User: The target is a lipid/polyisoprenoid-binding YceI-like domain-containing protein from unclassified Elusimicrobiota, possibly just one domain of it. The site spans strands, loops and part of a helix.

Target sequence: MKNLISALILCFAAQTAGALEITALSTAAAGGAVKGDFTFGAVTVKSISYENGGVVMPFTENKGKTYTDIKLLSKSLYAKIEACFKNGFKKGGKEPAAPAVKIKSFKPLKSKARVANAELSFDGELLVVAGVMASRKEEGTFWIAFPPDLVFRDKAFKSDVESAVIAAWAKKEKK

Starting minibinder, 76 residues: QEEYQSWPQAARLAQRRFARLLEGKLTSEESREEADAFIEEQLREAERLGIERARARREFRRLRRRFREYRRRRRQ

Computed backbone of the complex, before any changes:
Amino acid sequence: MKNLISALILCFAAQTAGALEITALSTAAAGGAVKGDFTFGAVTVKSISYENGGVVMPFTENKGKTYTDIKLLSKSLYAKIEACFKNGFKKGGKEPAAPAVKIKSFKPLKSKARVANAELSFDGELLVVAGVMASRKEEGTFWIAFPPDLVFRDKAFKSDVESAVIAAWAKKEKK
Amino acid sequence: QEEYQSWPQAARLAQRRFARLLEGKLTSEESREEADAFIEEQLREAERLGIERARARREFRRLRRRFREYRRRRRQ
């Protein structure tokens, strides 16, 4: 019994010990700032900028409001991004494995269309807020709306993430 | 585990939210009161982040001026 609990705790710690690595970067100057599309293996975050001595993550604009749907959870990842802006990017070695994705929470919403926000961490370093969307075509089914600046490079990985979030939401609804 | 963000990000977020408030609302006394309340909340947030209140206030004054010019041109 104690060994099984300890093994579960170690498994969770190991899952959060991963690290995102920058595998590609495309930059452009924009009005006194530099913007970059940063690829972290299987995902790209578009429109990260460097301005006034700091990294600025992209915001989501919707219906007159500004949201922070793509956030950094680690100082280490912030430093990697900042270093690319300051020192340039050199492509490294092998392509990393797909990030470990953890569903940190569901926050129910009052909307009939967007029934909840799902907070997803990627290797414990990048937080993404995705919408759990009610299907109009098939009652009781859902699809996942990712922030527009999050682009999946791997269709199978995207599908796996979507399926996992939908399954977890369905289980939470049953209580 | 909390978000890690820089001061430039916090400032840009506040500026975007302020611009959105003004773009949609600033034609009435209620809208001006809402803008003033929003600015005061952002000044408190800037203080929590260790930013000089005077610097933050200057940035929002500049934003307010630019938005008033934009609205004036739209009315023509």

How should I read the results?

Expert: Every structure and binding effect here is computed, and none is an experimental measurement. Each step makes replacements in the binder and is compared with the incumbent, the best design so far. That is initially the starting design, which the model cannot place reliably on the target.

User: Does p.Leu13Arg strengthen the binder's hold on the target?

Expert: No, predicted binding gets weaker. A hydrophobic side chain in the first helix becomes long and positively charged. Neither version has a dependable pose, so contacts cannot explain the loss. The starting design stays.

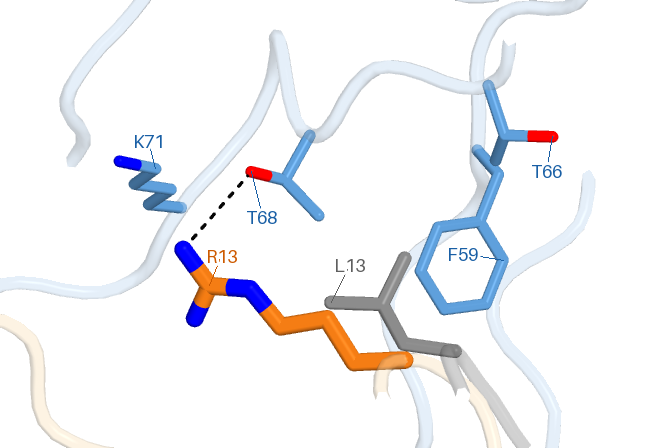
The p.Leu13Arg replacement near target Phe59, Thr66 and Thr68, with the old side chain gray, the new one orange and target residues blue. Here and below, any dashes link polar atoms that lie close in one sampled model; the text goes by what most predictions agree on, which may be fewer bonds.

User: Consider p.Arg12Tyr. Does it raise, lower or preserve binding?

Expert: It lowers it in the model. This first-helix position trades a positive charge for an aromatic ring, and the binder's placement remains uncertain. The arginine is retained.

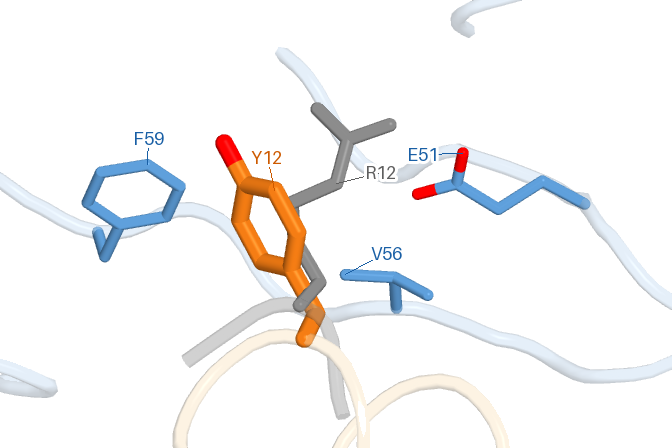
The p.Arg12Tyr replacement with target Glu51, Val56 and Phe59.

User: What's the verdict on p.Gln9Gly, p.Lys25Leu and p.Arg32Ile together?

Expert: Unfavourable, with weaker predicted binding. Glycine tends to loosen a helix, here the first, while the following loop and the second helix each swap a positive charge for a greasy group. With no settled pose, none can be singled out, and all are dropped.

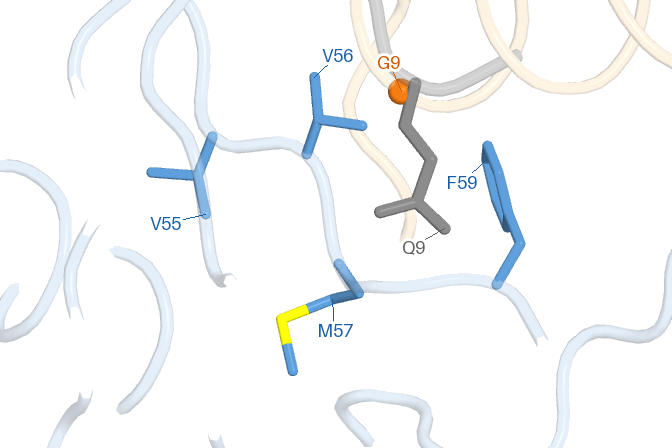
The p.Gln9Gly replacement beside target Val55, Val56, Met57 and Phe59.

User: Does combining p.Glu3Ser, p.Gln9Thr and p.Arg20Glu weaken or strengthen binding?

Expert: It weakens it, by prediction. The opening loop loses a negative charge, and the first helix takes a short, branched threonine and a charge reversal. There are no trustworthy contacts to interpret, and the incumbent stands.

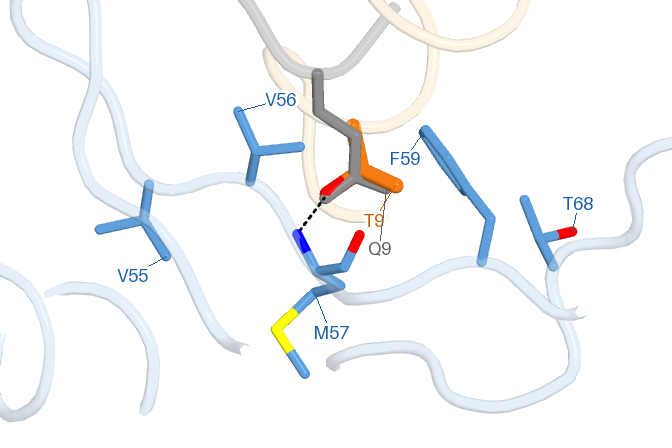
The p.Gln9Thr replacement with target Val56, Met57, Phe59 and Thr68.

User: Assess whether a variant with p.Gln1Asp, p.Gln9Phe and p.Arg16Lys is likely to gain or lose affinity.

Expert: Likely to lose it. The chain's tip becomes acidic, while the first helix gains a bulky ring at position 9 and stays positive at 16. The model still finds no convincing placement, so the cause is unclear and the set is discarded.

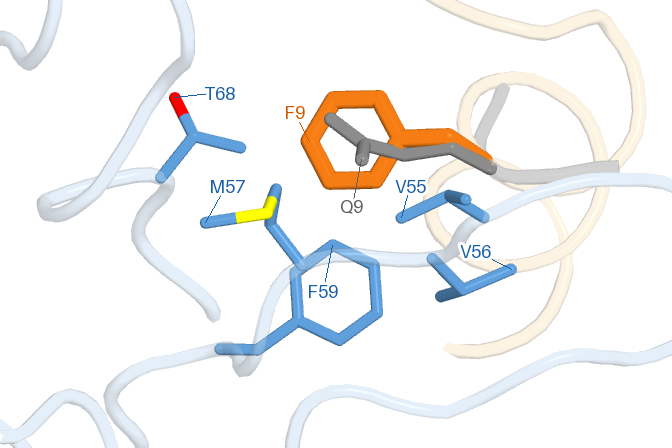
The p.Gln9Phe replacement near target Val55, Val56, Met57 and Phe59.

User: Tighter or looser binding after p.Tyr4Thr, p.Arg16Met and p.Arg20Asn?

Expert: Looser, the model predicts. The opening loop gives up an aromatic ring and the first helix sheds two positive charges, without a reliable pose emerging. None is kept.

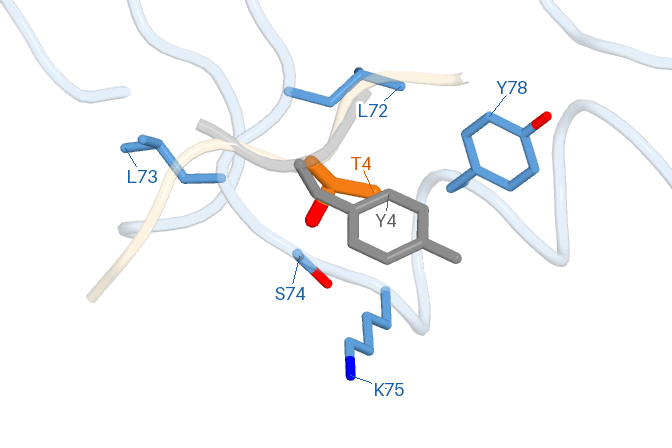
The p.Tyr4Thr replacement with target Leu72, Ser74, Lys75 and Tyr78.

User: Does p.Gln1Glu strengthen the hold?

Expert: No, predicted binding stays roughly where it was. The original glutamine has no dependable placement, and the glutamate only grazes the target's Leu73, Lys104 and Gly124. Such light contact from a chain end plausibly adds little, so the starting design remains the incumbent.

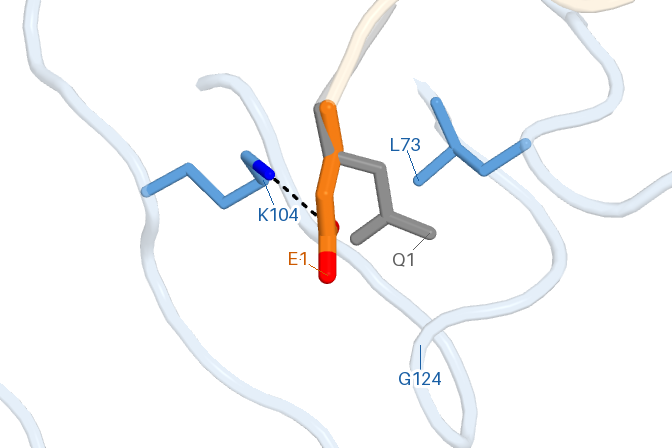
The p.Gln1Glu replacement with target Leu73, Lys104 and Gly124.

User: Consider p.Leu13Ile, p.Arg16Leu and p.Arg17Ser. Do they raise, lower or preserve binding?

Expert: They lower computed binding. Along the first helix, leucine gives way to its less helix-friendly isomer, and two arginines become a hydrophobic residue and a small polar one. The pose is unresolved, leaving the loss unexplained. These are set aside too.

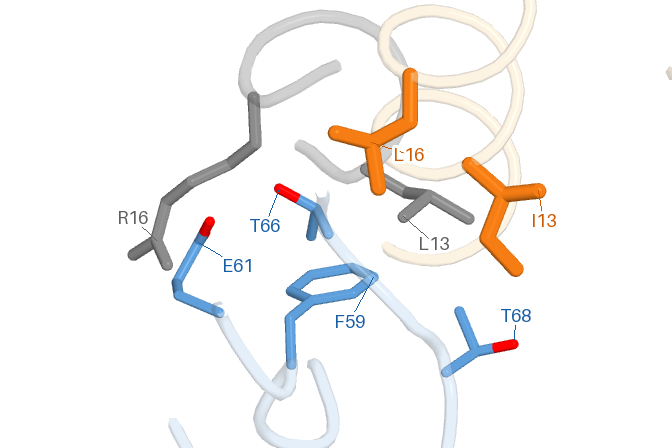
The p.Leu13Ile and p.Arg16Leu replacements near target Phe59, Glu61, Thr66 and Thr68.

User: What's the verdict on p.Gln1Ser, p.Arg16Ser, p.Arg17Gln and p.Ser31Asp?

Expert: Favourable: predicted binding improves greatly, and a defined pose appears where there was none. In the first helix, Ser16 rests against the target's Phe59 and hydrogen-bonds to its Glu61 and Thr66. Binder Gln17 bonds to the backbone of target Gly64 and Thr66, and also meets Thr66 through packing and a hydrogen bond from its own backbone. In the second helix, Asp31 packs against target Lys65 and forms a salt bridge with it. Ser1 makes no lasting contact.

Shorter, neutral hydrogen-bonding groups may fit this lysine-bearing target loop better than two arginines, though no single replacement can take the credit. All four enter the new incumbent.

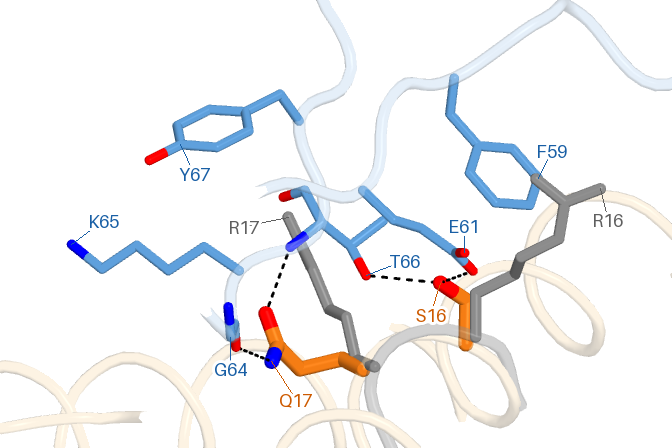
The p.Arg16Ser and p.Arg17Gln replacements with target Phe59, Glu61, Gly64, Lys65 and Thr66.

User: Do p.Glu3Asp, p.Arg12Asn, p.Lys25Leu and p.Leu26Gln weaken or strengthen binding?

Expert: They weaken predicted binding sharply, and the defined pose is lost. In the incumbent, Glu3 lies against target Lys71, and Arg12 forms a salt bridge with target Glu51 while packing on Phe59. In the loop between helices, Lys25 skims target Lys63 and Gly64, and Leu26 covers Gly64 and Lys65. Asparagine cannot supply that salt bridge and glutamine is a more polar packing partner, but any of the four could be responsible. The incumbent holds.

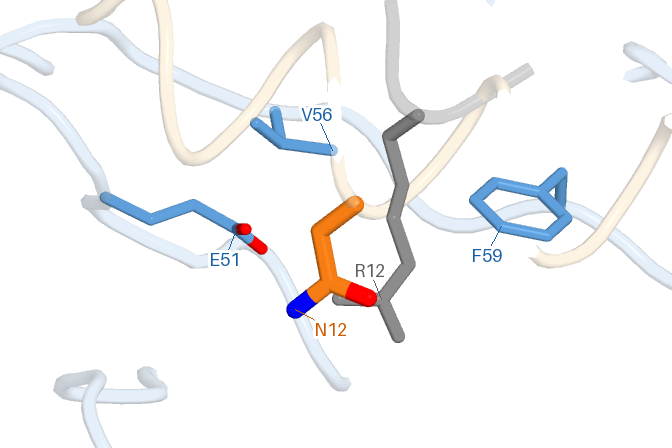
The p.Arg12Asn replacement, overlaid on the earlier pose, with target Glu51, Val56 and Phe59.

User: Is the p.Gln9Ile variant likely to gain or lose affinity?

Expert: Likely to lose a great deal. Binder Gln9 packs against the target's Val56 and Met57 and hydrogen-bonds to the Met57 backbone, whereas the isoleucine variant has no reliable pose. Those hydrophobic neighbours might seem to invite isoleucine, but its side chain cannot form that bond and branches close to the helix backbone. The position probably needs both reach and a polar tip. Glycine, threonine and phenylalanine here also belong to losing variants, although alongside other changes. Gln9 stays.

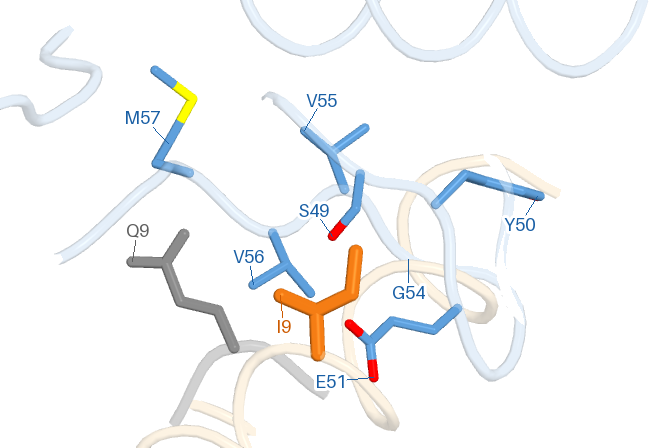
The p.Gln9Ile replacement, overlaid on the earlier pose, near target Val55, Val56 and Met57.

User: Tighter or looser after p.Glu2Arg, p.Ser6His, p.Pro8Asn and p.Arg12Lys?

Expert: Much looser in the prediction, with no dependable pose left. In the incumbent's opening loop, Glu2 pairs with target Lys104, and Ser6 bonds to the target's Val55 backbone while nestling against Tyr78. Binder Pro8 sits on target Glu51, Asn52 and Gly54. Reversing the charge at 2, crowding position 6 or losing the proline ring could each hurt, while lysine at least preserves the charge that Arg12 offers target Glu51. The effects cannot be separated, and the set is rejected.

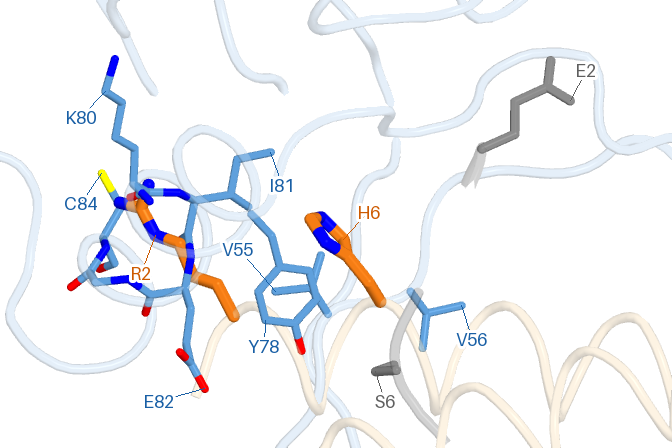
The p.Glu2Arg and p.Ser6His replacements, overlaid on the earlier pose, with target Val55, Tyr78, Lys80 and Glu82.

User: Do p.Gln17Arg, p.Arg20Ala, p.Asp31Ser and p.Glu52Gln strengthen the hold?

Expert: No, modelled binding gets far weaker and the pose becomes uncertain. Two replacements restore starting residues, removing the glutamine that bonds to target Gly64 and Thr66 and the aspartate that pairs with target Lys65. Binder Arg20 also gives up a salt bridge to target Glu61 and packing on Glu61 and Gly64, while loop residue Glu52 has no stable contact to lose. Losing Gln17's backbone-directed bonds is a plausible cause, but it is not isolated. Nothing carries forward.

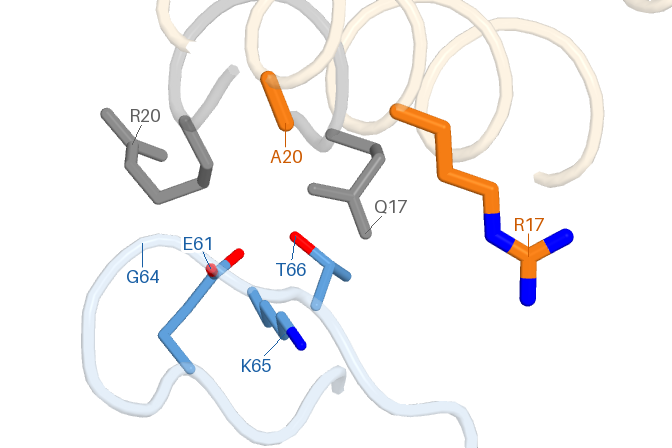
The p.Gln17Arg and p.Arg20Ala replacements with target Glu61, Gly64, Lys65 and Thr66.

User: Consider p.Arg53Ser. Does it raise, lower or preserve binding?

Expert: It raises predicted binding substantially. This binder loop arginine only brushes the target's Asn52 and Gly53, and the serine makes no persistent contact. Elsewhere, binder Phe38 in the second helix gains packing on target Thr68. Removing a long, charged side chain from the rim may let the binder settle better, though the contacts hardly explain so large a gain. This becomes the incumbent.

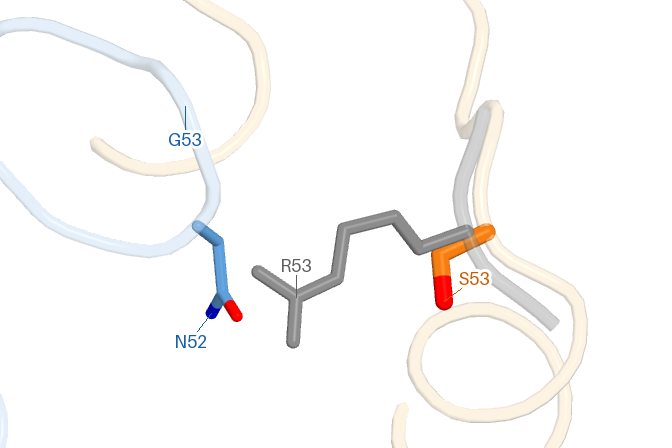
The p.Arg53Ser replacement with target Asn52 and Gly53.

User: What's the verdict on p.Lys25Leu alone?

Expert: Strongly unfavourable, with much weaker predicted binding and no reliable pose. Binder Lys25 makes only glancing contact with target Lys63 and Gly64, which does not account for the damage. Perhaps this exposed loop needs a polar residue to keep its shape. The replacement also appears in two earlier losing combinations and may have contributed there. Lys25 is kept.

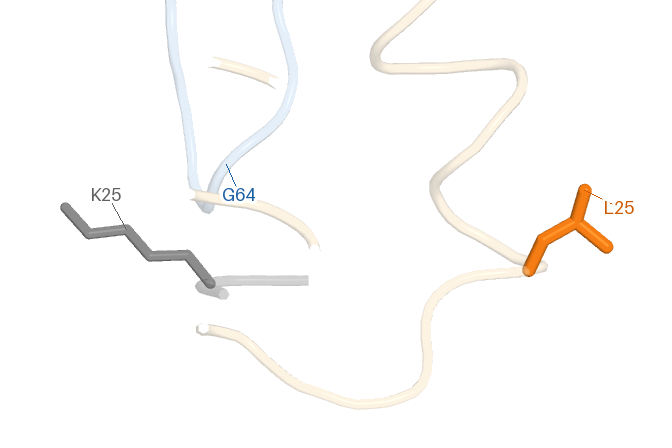
The p.Lys25Leu replacement, overlaid on the earlier pose, beside target Gly64.

User: Does p.Asp36Met weaken or strengthen binding?

Expert: Neither; the prediction is about steady. This second-helix position has no sustained target contact as aspartate or methionine, which probably explains why so different a side chain matters so little. The incumbent keeps Asp36.

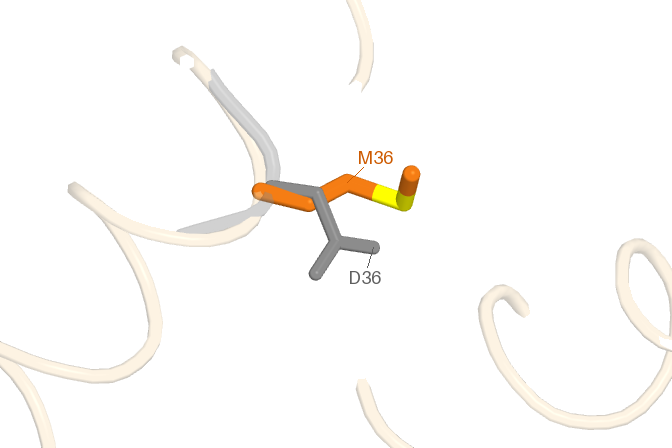
The p.Asp36Met replacement, with no target residue close enough to be drawn.

User: Assess whether a variant with p.Arg12Lys, p.Arg20Gly and p.Glu52Asp is likely to gain or lose affinity.

Expert: Likely to gain it. Binder Lys12 keeps the arginine's salt bridge to target Glu51 and its packing on Phe59, and adds packing on Glu51. Gly20 surrenders the salt bridge to target Glu61 and only grazes Gly64, while Asp52 still has no steady contact. Elsewhere, binder Lys25 now packs against target Lys63, but Ser16 loses its bond to target Glu61 and Asp31 loses hold of target Lys65.

With so much given up, the contacts do not clearly explain the gain, and no one replacement earns the credit. They do suggest that lysine is acceptable at 12 and that the bridges from 20 and 31 are dispensable. All three are kept.

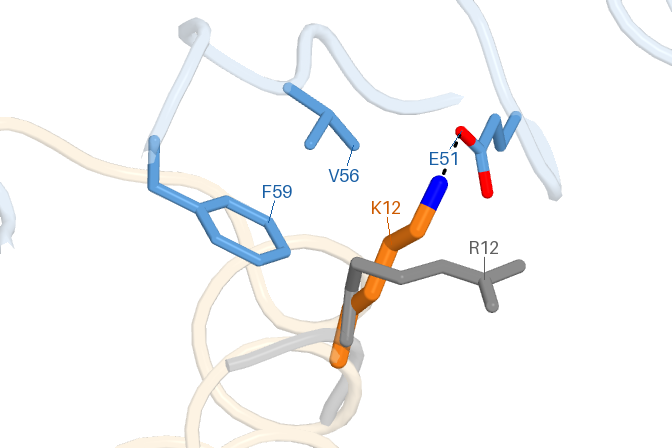
The p.Arg12Lys replacement with target Glu51, Val56 and Phe59.

User: Which design comes out best overall?

Expert: This last one, with a confidently modelled interface and far better predicted binding than the start. It carries p.Gln1Ser, p.Arg12Lys, p.Arg16Ser, p.Arg17Gln, p.Arg20Gly, p.Ser31Asp, p.Glu52Asp and p.Arg53Ser.

Final sequence: SEEYQSWPQAAKLAQSQFAGLLEGKLTSEEDREEADAFIEEQLREAERLGIDSARARREFRRLRRRFREYRRRRRQ

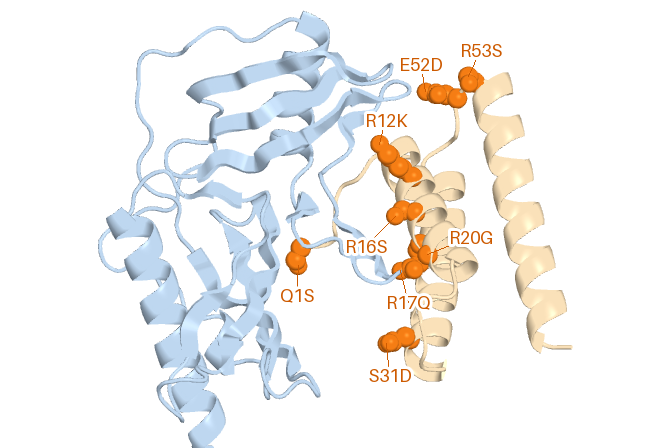
The final complex, with the target pale blue, the binder pale orange and side chains that differ from the start as orange spheres.

User: What does this target want from a binder?

Expert: The predictions favour a first helix that combines packing with hydrogen bonds to the target's backbone. That means glutamine at 9 for target Met57, a positive side chain at 12 for Glu51, leucine at 13 against Phe59 and Thr68, and small polar Ser16 with Gln17 at Thr66.

Ahead of these, binder Tyr4 lays its ring against target Ser74, Lys75 and Tyr78, compact Ser6 reaches the Val55 backbone, and Trp7 and Pro8 cover Asn52. Further along, binder Lys25 and Leu26 rest on the target's Lys63 to Lys65, Phe38 meets Thr66, and acidic Glu30 and Glu34 pair with Lys110 and Lys65. Most of these preferences come from modelled contacts and combined replacements.

The clearest things to avoid, each tested alone, are isoleucine at 9, leucine at 25 and arginine at 53. Arginine at 13 and tyrosine at 12 also fare worse, though without a pose to explain why. Binder Glu23 remains close to the like-charged target Glu61, a possible repulsion that is untested.